Scientist: The target is chromosomal replication initiator DnaA C-terminal domain-containing protein, possibly just one domain of it: MCKADIFNEIIQVVSRETEIAPKVILSGSKEAEVVDARYLLVYFLFKEGFYPSQIASLVGKTKRAVNYMLSNFSSRVRCGKMMGIYRERIGNELGKN

The starting nanobody, numbered sequentially along its chain, is: QLQLVESGGGLVQAGGSMRLSCAASGTIFRYLMGWHRQAPGKQRELVARIYAEYGVYDDSVKGRFTISRDNTKNTVYLQMNSLKVEDTAVYYCAANSLGGSLDDVSEVEYWGQGTQVTVSS

This is the structural model for those sequences.
Amino acid sequence: MCKADIFNEIIQVVSRETEIAPKVILSGSKEAEVVDARYLLVYFLFKEGFYPSQIASLVGKTKRAVNYMLSNFSSRVRCGKMMGIYRERIGNELGKN
Amino acid sequence: QLQLVESGGGLVQAGGSMRLSCAASGTIFRYLMGWHRQAPGKQRELVARIYAEYGVYDDSVKGRFTISRDNTKNTVYLQMNSLKVEDTAVYYCAANSLGGSLDDVSEVEYWGQGTQVTVSS
């Protein structure tokens, strides 16, 4: 499965579980729920073998911003009740495939 | 070497619509594809980009322009609706391997020759 197929699968699962449309996840929106979905997208892309520079080009952020999001993901899950739930659901859904 | 050829530009009245096409010489499925434009006296700027099935747009064109792709024809499209005089520019197709930014014109790996779009009032 090439990276484009993997990207499609991940963003579709993140979108479905968080109820945030893909185009909104990829937007510049700063709404808390959208930002959470974007963190999840970045995390799972990295876990599936995308490099930070590749993720940056996909989500329209700098490599530094992506690295920051990755390093702070655990803290965000710990502080956000729904983040842990989304991570588990998305992880389980991607693992079935 | 990927080659990109734009078509579909021309003269259109404000409020009108136009569709640009970018035919590629090879498979585009794994590339980050985009459309840039350069207005007279301005720097070339990214208008829209697409990876896989999802397009992202500059705020100035959001809701009016749609980027799409047909992987079987190795072609990228830019549907432009509700055109404004300020949309007048040369429009360029661009492609990068994943990892390079289309926002930074110096990082763009492949450019088309450009097609002129002129919006008259």
């Amino acid at each position: 499965m090439c990276k484009a197929d993997i990207f499609n699968e991940i963003i579709q699962v993140v979108s479905r579980e968080t109820e945030i449309a893909p185009k909104v996840i990829l937007s510049g929106s700063k709404e808390a729920e959208v930002v959470d979905a974007r963190y999840l997208l970045v995390y799972f892309l990295f876990k599936e073998g995308f490099y930070p520079s590749q993720i940056a080009s996909l989500v329209g952020k700098t490599k530094r911003a992506v690295n920051y999001m990755l390093s702070n993901f655990s803290s965000r899950v710990r502080c956000g009740k729904m983040m842990g739930i989304y991570r588990e659901r998305i992880g389980n859904e991607l693992g079935k495939n | 070497q990927l080659q990109l050829v734009e078509s579909g530009g021309g003269l259109v009245q404000a409020g009108g619509s136009m569709r640009l096409s970018c035919a590629a010489s090879g498979t585009i499925f794994r590339y980050l594809m985009g459309w840039h434009r350069q207005a007279p006296g301005k720097q070339r700027e990214l208008v829209a980009r697409i990876y896989a099935e999802y397009g992202v747009y500059d705020d100035s064109v959001k809701g009016r322009f749609t980027i799409s792709r047909d992987n079987t024809k190795n072609t990228v499209y830019l549907q432009m609706n509700s055109l404004k005089v300020e949309d007048t520019a040369v429009y360029y197709c661009a492609a990068n391997s994943l990892g390079g930014s289309l926002d930074d014109v110096s990082e763009v790996e492949y450019w088309g020759q450009g097609t002129q779009v002129t919006v008259s009032s």

Colleague: All the structures and outcomes here are computed predictions, not measurements.

Scientist: The first round is p.Val56Leu, in the binder's CDR2, where valine rests against target Leu26. What happens?

Colleague: It ranks worse than the start, which remains the baseline. No reliable binding pose emerges, so I can only infer that leucine is too long for this spot.

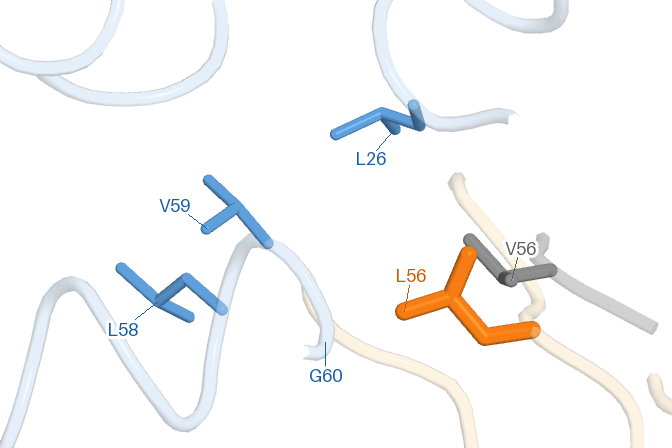
Substitution p.Val56Leu, with the old side chain gray, the new one orange, and target Leu26, Leu58, Val59 and Gly60 blue. Each close-up shows one of several predicted models, with close polar atoms joined by dashes; the description keeps to bonds found in a majority of the models.

Scientist: And p.Ala52Val? That CDR2 alanine only grazes target Ala4, Phe7 and Asn8.

Colleague: It ranks better and becomes the baseline. Valine packs against target Ala4 and Asn8, and binder Tyr54 gains a hydrogen bond to that asparagine. The two extra methyl groups probably fill a gap beside the target helix.

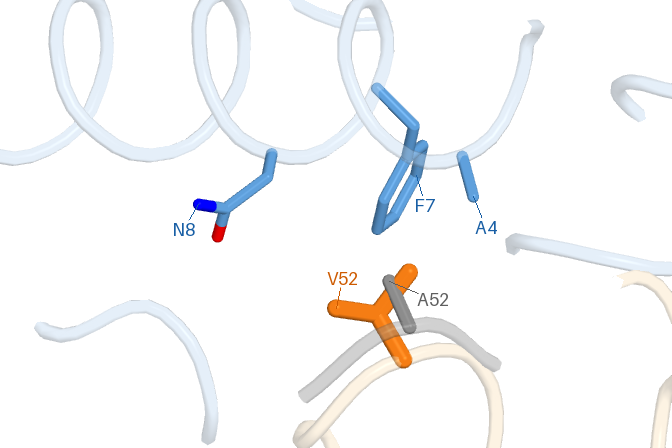
Substitution p.Ala52Val beside target Ala4, Phe7 and Asn8.

Scientist: In CDR3, Leu98 contacts target Lys3, Gln54 and Leu58. What does p.Leu98His do?

Colleague: It is predicted to be deleterious, so leucine stays. Histidine only brushes target Gln54. Binder Leu32 gains contact with target Leu58, and binder Leu102 a backbone hydrogen bond to target Ser57, but these apparently cannot replace leucine's nonpolar packing.

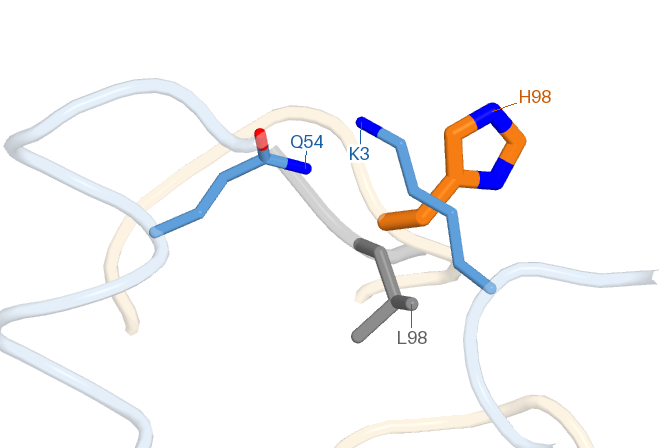
Substitution p.Leu98His near target Lys3 and Gln54, with the old binder overlaid on the new pose.

Scientist: What about p.Tyr51Phe? This CDR2 tyrosine lies against target Ala4, Phe7 and Leu58.

Colleague: That ranks far worse and is dropped, with no dependable pose. Only the hydroxyl is removed, suggesting that it matters. Tyrosine hydrogen-bonds to the target's Ala4 backbone in the starting model, though not in this baseline.

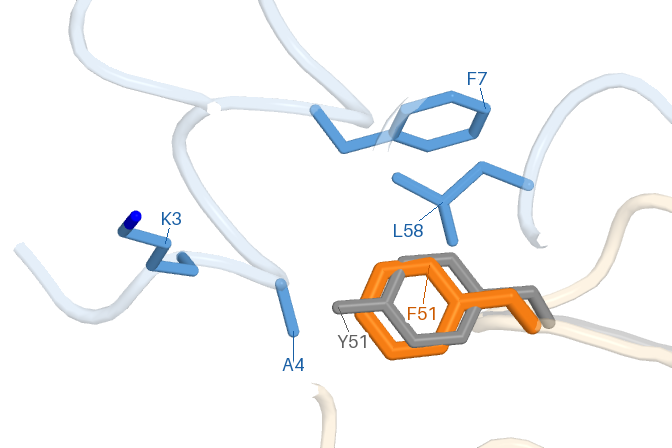
Substitution p.Tyr51Phe with target Lys3, Ala4, Phe7 and Leu58.

Scientist: The next round pairs p.Val52Ser with p.Gly99Leu. Valine touches target Ala4 and Asn8, while the CDR3 glycine's backbone hydrogen-bonds to target Ser57.

Colleague: The pair is predicted to be strongly deleterious, and neither is kept. The binder cannot be placed confidently. Serine may lose packing, or leucine may crowd the loop, but this round cannot separate them.

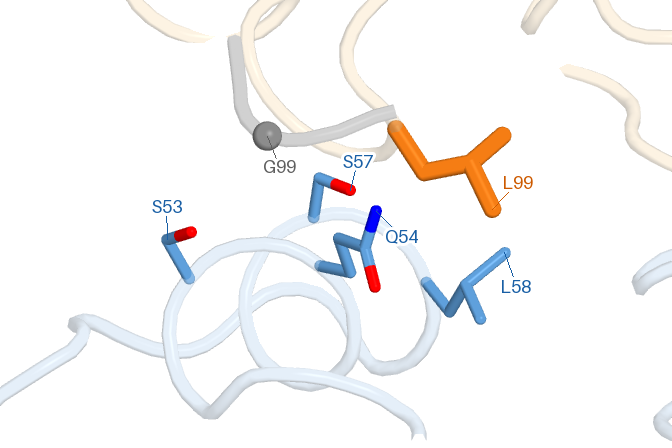
Substitution p.Gly99Leu overlaid on the earlier pose, with target Ser53, Gln54, Ser57 and Leu58.

Scientist: How does p.Tyr51Asn fare, replacing the ring that meets target Ala4, Phe7 and Leu58?

Colleague: It ranks far worse, so tyrosine stays. No convincing pose results. Since phenylalanine also fares badly, the site probably needs both the ring and its hydroxyl, which a short amide cannot mimic.

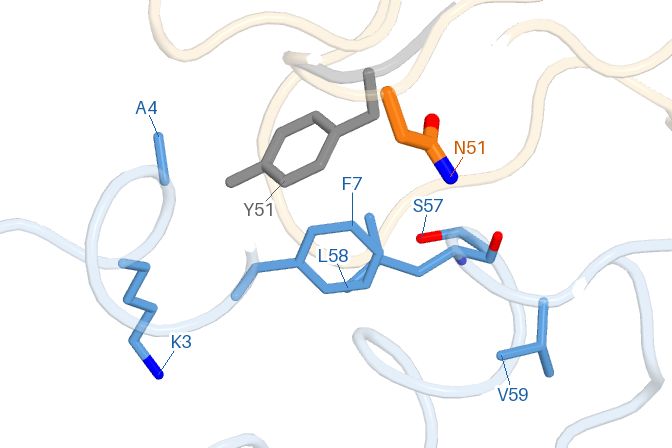
Substitution p.Tyr51Asn overlaid on the earlier pose, near target Ala4, Phe7 and Leu58.

Scientist: Suppose p.Phe29Ser accompanies p.Tyr51Phe. Both old residues touch target Ala4, Phe29 from CDR1, and the tyrosine also meets target Phe7 and Leu58.

Colleague: Together they rank far worse and are discarded. The pose is uncertain. Because p.Tyr51Phe alone causes a large drop, we learn little about serine.

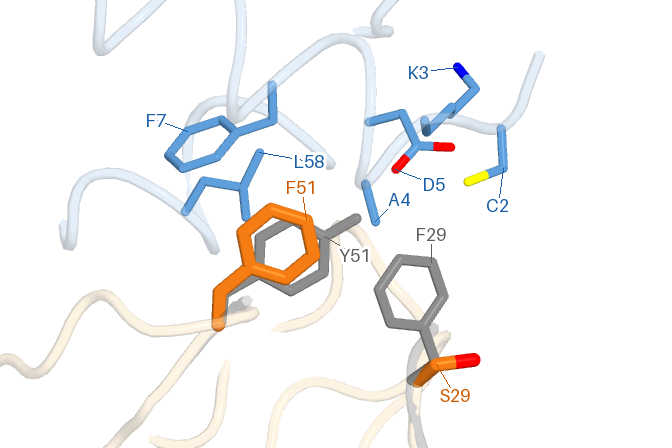
Substitutions p.Phe29Ser and p.Tyr51Phe overlaid on the earlier pose, near target Cys2, Ala4, Asp5, Phe7 and Leu58.

Scientist: And p.Phe29Ile with p.Arg49Tyr? The phenylalanine contacts target Ala4, and the CDR2 arginine hydrogen-bonds to the backbone of target Ser57 and Leu58.

Colleague: This is predicted to be strongly deleterious, leaving the baseline unchanged. There is no trustworthy pose. Arginine suits backbone carbonyls near a helix end, and tyrosine may not reproduce those bonds, but either substitution could be responsible.

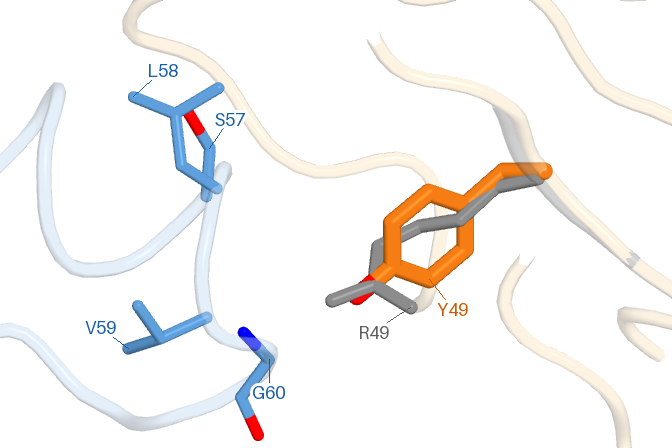
Substitution p.Arg49Tyr overlaid on the earlier pose, with target Ser57, Leu58, Val59 and Gly60.

Scientist: Next is p.Tyr54Asn. This CDR2 tyrosine sits against target Phe7, Asn8, Ile11, Pro22 and Leu26, and hydrogen-bonds to Asn8 and Gln12.

Colleague: The variant ranks far worse and is set aside. It has no reliable pose, but asparagine is presumably too small and polar to cover that largely hydrophobic patch.

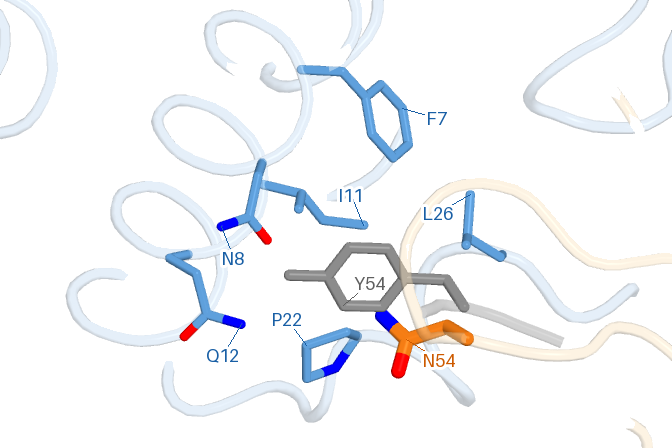
Substitution p.Tyr54Asn overlaid on the earlier pose, with target Phe7, Asn8, Ile11, Gln12, Pro22 and Leu26.

Scientist: What about p.Gly99Leu alone, where the binder's backbone bonds to target Ser57?

Colleague: It is predicted to be strongly deleterious by itself, so glycine stays. With the pose unresolved, I suspect that the loop needs glycine's small size or its unusual backbone angles.

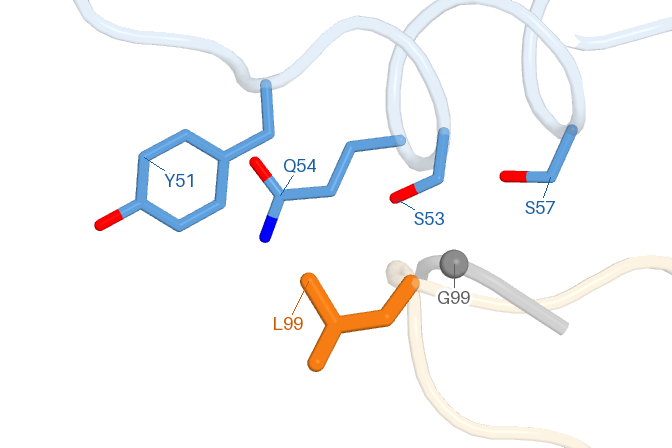
Substitution p.Gly99Leu overlaid on the earlier pose, with the target's own Tyr51, Ser53, Gln54 and Ser57.

Scientist: And p.Val52Asn, changing the side chain nestled against target Ala4 and Asn8?

Colleague: Asparagine ranks far worse, and valine is retained. No confident placement emerges. An amide is costly to bury without hydrogen-bond partners, which may explain the preference for valine.

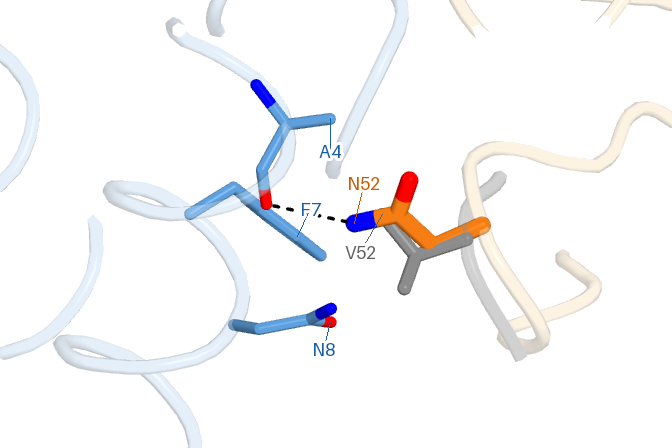
Substitution p.Val52Asn beside target Ala4, Phe7 and Asn8.

Scientist: In CDR1, Arg30 has no consistent contact with the target. Does p.Arg30Asp matter?

Colleague: It is predicted to be beneficial and joins the baseline. Aspartate touches target Cys2 and hydrogen-bonds to the backbone of target Ala4. A helix's first turn offers free backbone NH groups and partial positive charge, which plausibly suit a carboxylate better than arginine.

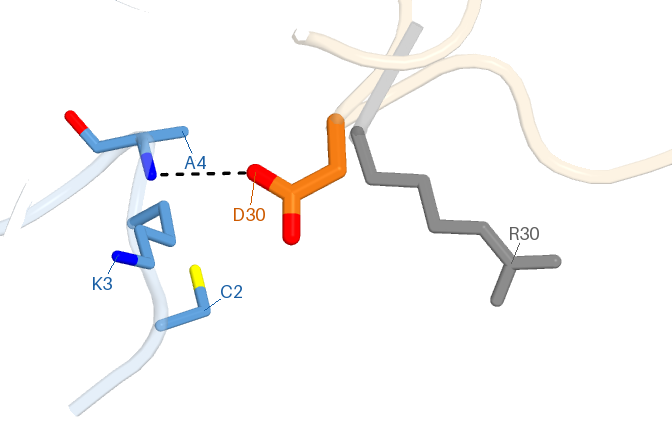
Substitution p.Arg30Asp with target Cys2, Lys3 and Ala4.

Scientist: On this baseline, binder Leu98 contacts target Lys3, Phe50, Gln54 and Leu58. How does p.Leu98His do here?

Colleague: It ranks worse and is not kept. Histidine merely skims target Gln54. Binder Leu32 shifts from target Ser57 to Leu58, binder Arg49 moves its hydrogen bond the opposite way, and binder Tyr51 picks up target Lys3. Binder Gly99 loses its bond to target Ser57. Losing leucine's packing seems to unsettle the surrounding interface.

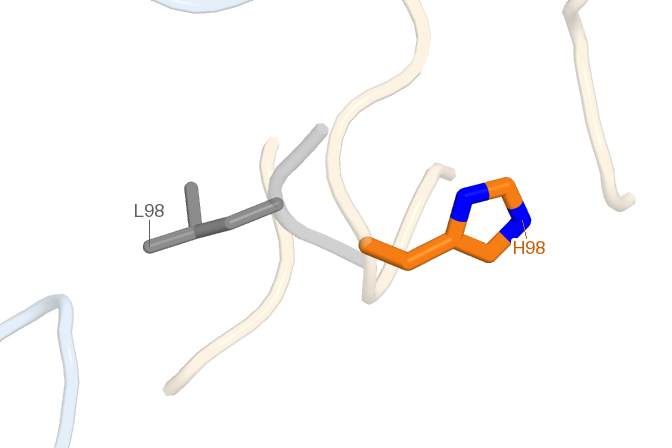
Substitution p.Leu98His, with the old binder overlaid on the new pose and no target residue close enough to draw.

Scientist: Now p.Phe29Tyr comes with p.Asp103Ser. The phenylalanine lies against target Cys2, Ala4 and Asp5, while the CDR3 aspartate hardly reaches target Gly60.

Colleague: The pair ranks better, and both enter the baseline. Tyrosine keeps the ring's contacts and adds a hydrogen bond to target Asp5, while serine makes no lasting contact. That bond is a plausible reason, but neither substitution is tested alone.

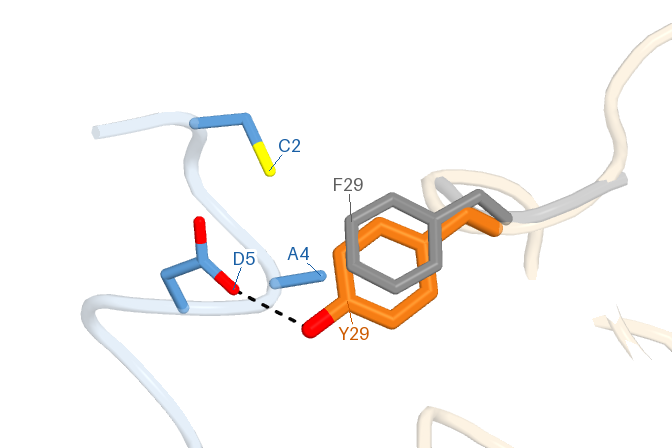
Substitution p.Phe29Tyr with target Cys2, Ala4 and Asp5.

Scientist: With those in place, what of p.Leu98His? Leucine still meets target Lys3, Phe50, Gln54 and Leu58.

Colleague: Again it is predicted to be deleterious, so the baseline holds. Histidine has no stable target contact. The same result in three backgrounds suggests that this patch prefers an aliphatic side chain to a polar ring.

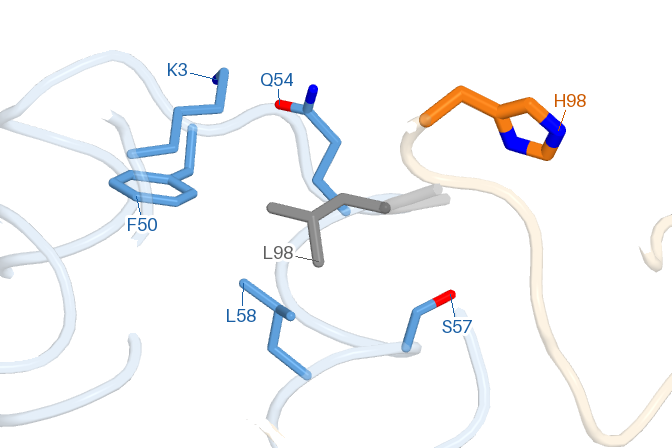
Substitution p.Leu98His with target Lys3, Phe50, Gln54, Ser57 and Leu58.

Scientist: And p.Tyr54Lys? Tyrosine still covers target Phe7, Asn8, Ile11, Pro22 and Leu26, bonding to Asn8 and Gln12.

Colleague: Lysine ranks far worse and is rejected. It yields no credible pose. Like asparagine, it lacks the broad aromatic face this patch appears to need, and it may bury a charge.

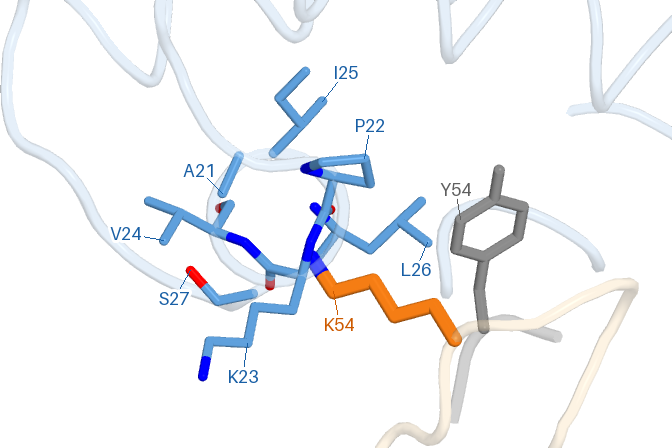
Substitution p.Tyr54Lys overlaid on the earlier pose, with target residues Ala21 through Ser27.

Scientist: What about p.Asp30Ser with p.Tyr51Phe? Both old residues now hydrogen-bond to the target's Ala4 backbone, and tyrosine also packs against target Ala4, Phe7 and Leu58.

Colleague: The combination ranks far worse and is not carried forward. Serine only grazes target Cys2 and Ala4, while phenylalanine keeps the ring's packing. Both hydrogen bonds disappear, which probably explains the drop. Serine's share is unclear, since p.Tyr51Phe alone ranks far worse on an earlier baseline.

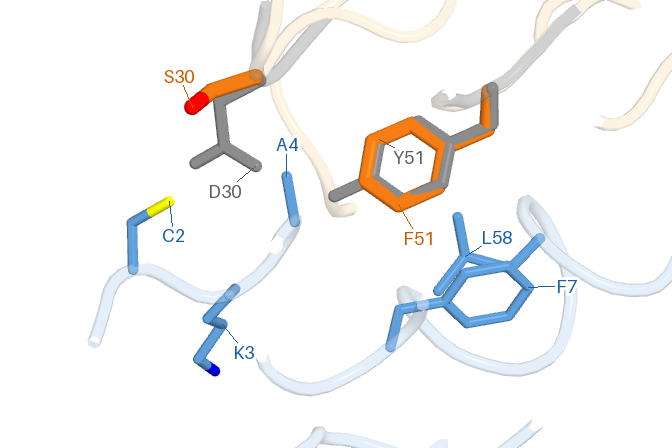
Substitutions p.Asp30Ser and p.Tyr51Phe with target Cys2, Lys3, Ala4, Phe7 and Leu58.

Scientist: Which design is best overall?

Colleague: The one carrying p.Phe29Tyr, p.Arg30Asp, p.Ala52Val and p.Asp103Ser. It ranks far better than the start, and its interface is predicted with moderate confidence. Its sequence is: QLQLVESGGGLVQAGGSMRLSCAASGTIYDYLMGWHRQAPGKQRELVARIYVEYGVYDDSVKGRFTISRDNTKNTVYLQMNSLKVEDTAVYYCAANSLGGSLSDVSEVEYWGQGTQVTVSS

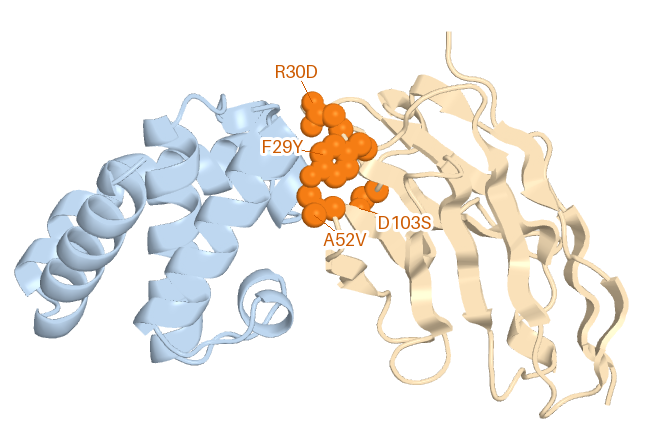
The final complex, with the target pale blue, the binder pale orange, and side chains that differ from the start as orange spheres.

Scientist: So what does this target want from a binder?

Colleague: The predictions favor an interface built around two CDR2 tyrosines, each combining packing with hydrogen bonding. Binder Tyr51 lies against target Ala4, Phe7 and Leu58 and bonds to the Ala4 backbone. Binder Tyr54 covers the patch around target Phe7, Ile11, Pro22 and Leu26 and bonds to Asn8 and Gln12. Beside them, compact valines are preferred at binder positions 52 and 56.

In CDR1, they favor Asp30 at the start of the target helix and an aromatic residue at 29, where tyrosine can bond to target Asp5, although its benefit is only seen together with p.Asp103Ser. In CDR3, they favor nonpolar Leu98 against target Phe50 and Leu58, followed by glycine at 99. Binder Leu32 and Arg49 also contact the target at Ser57 and Leu58, respectively, but no round isolates their contributions.

The changes to avoid in the binder, by these predictions, are removing the hydroxyl at 51, replacing either CDR2 tyrosine at 51 or 54 with a nonaromatic polar residue, making 52 or 98 polar, and adding bulk at 56 or 99.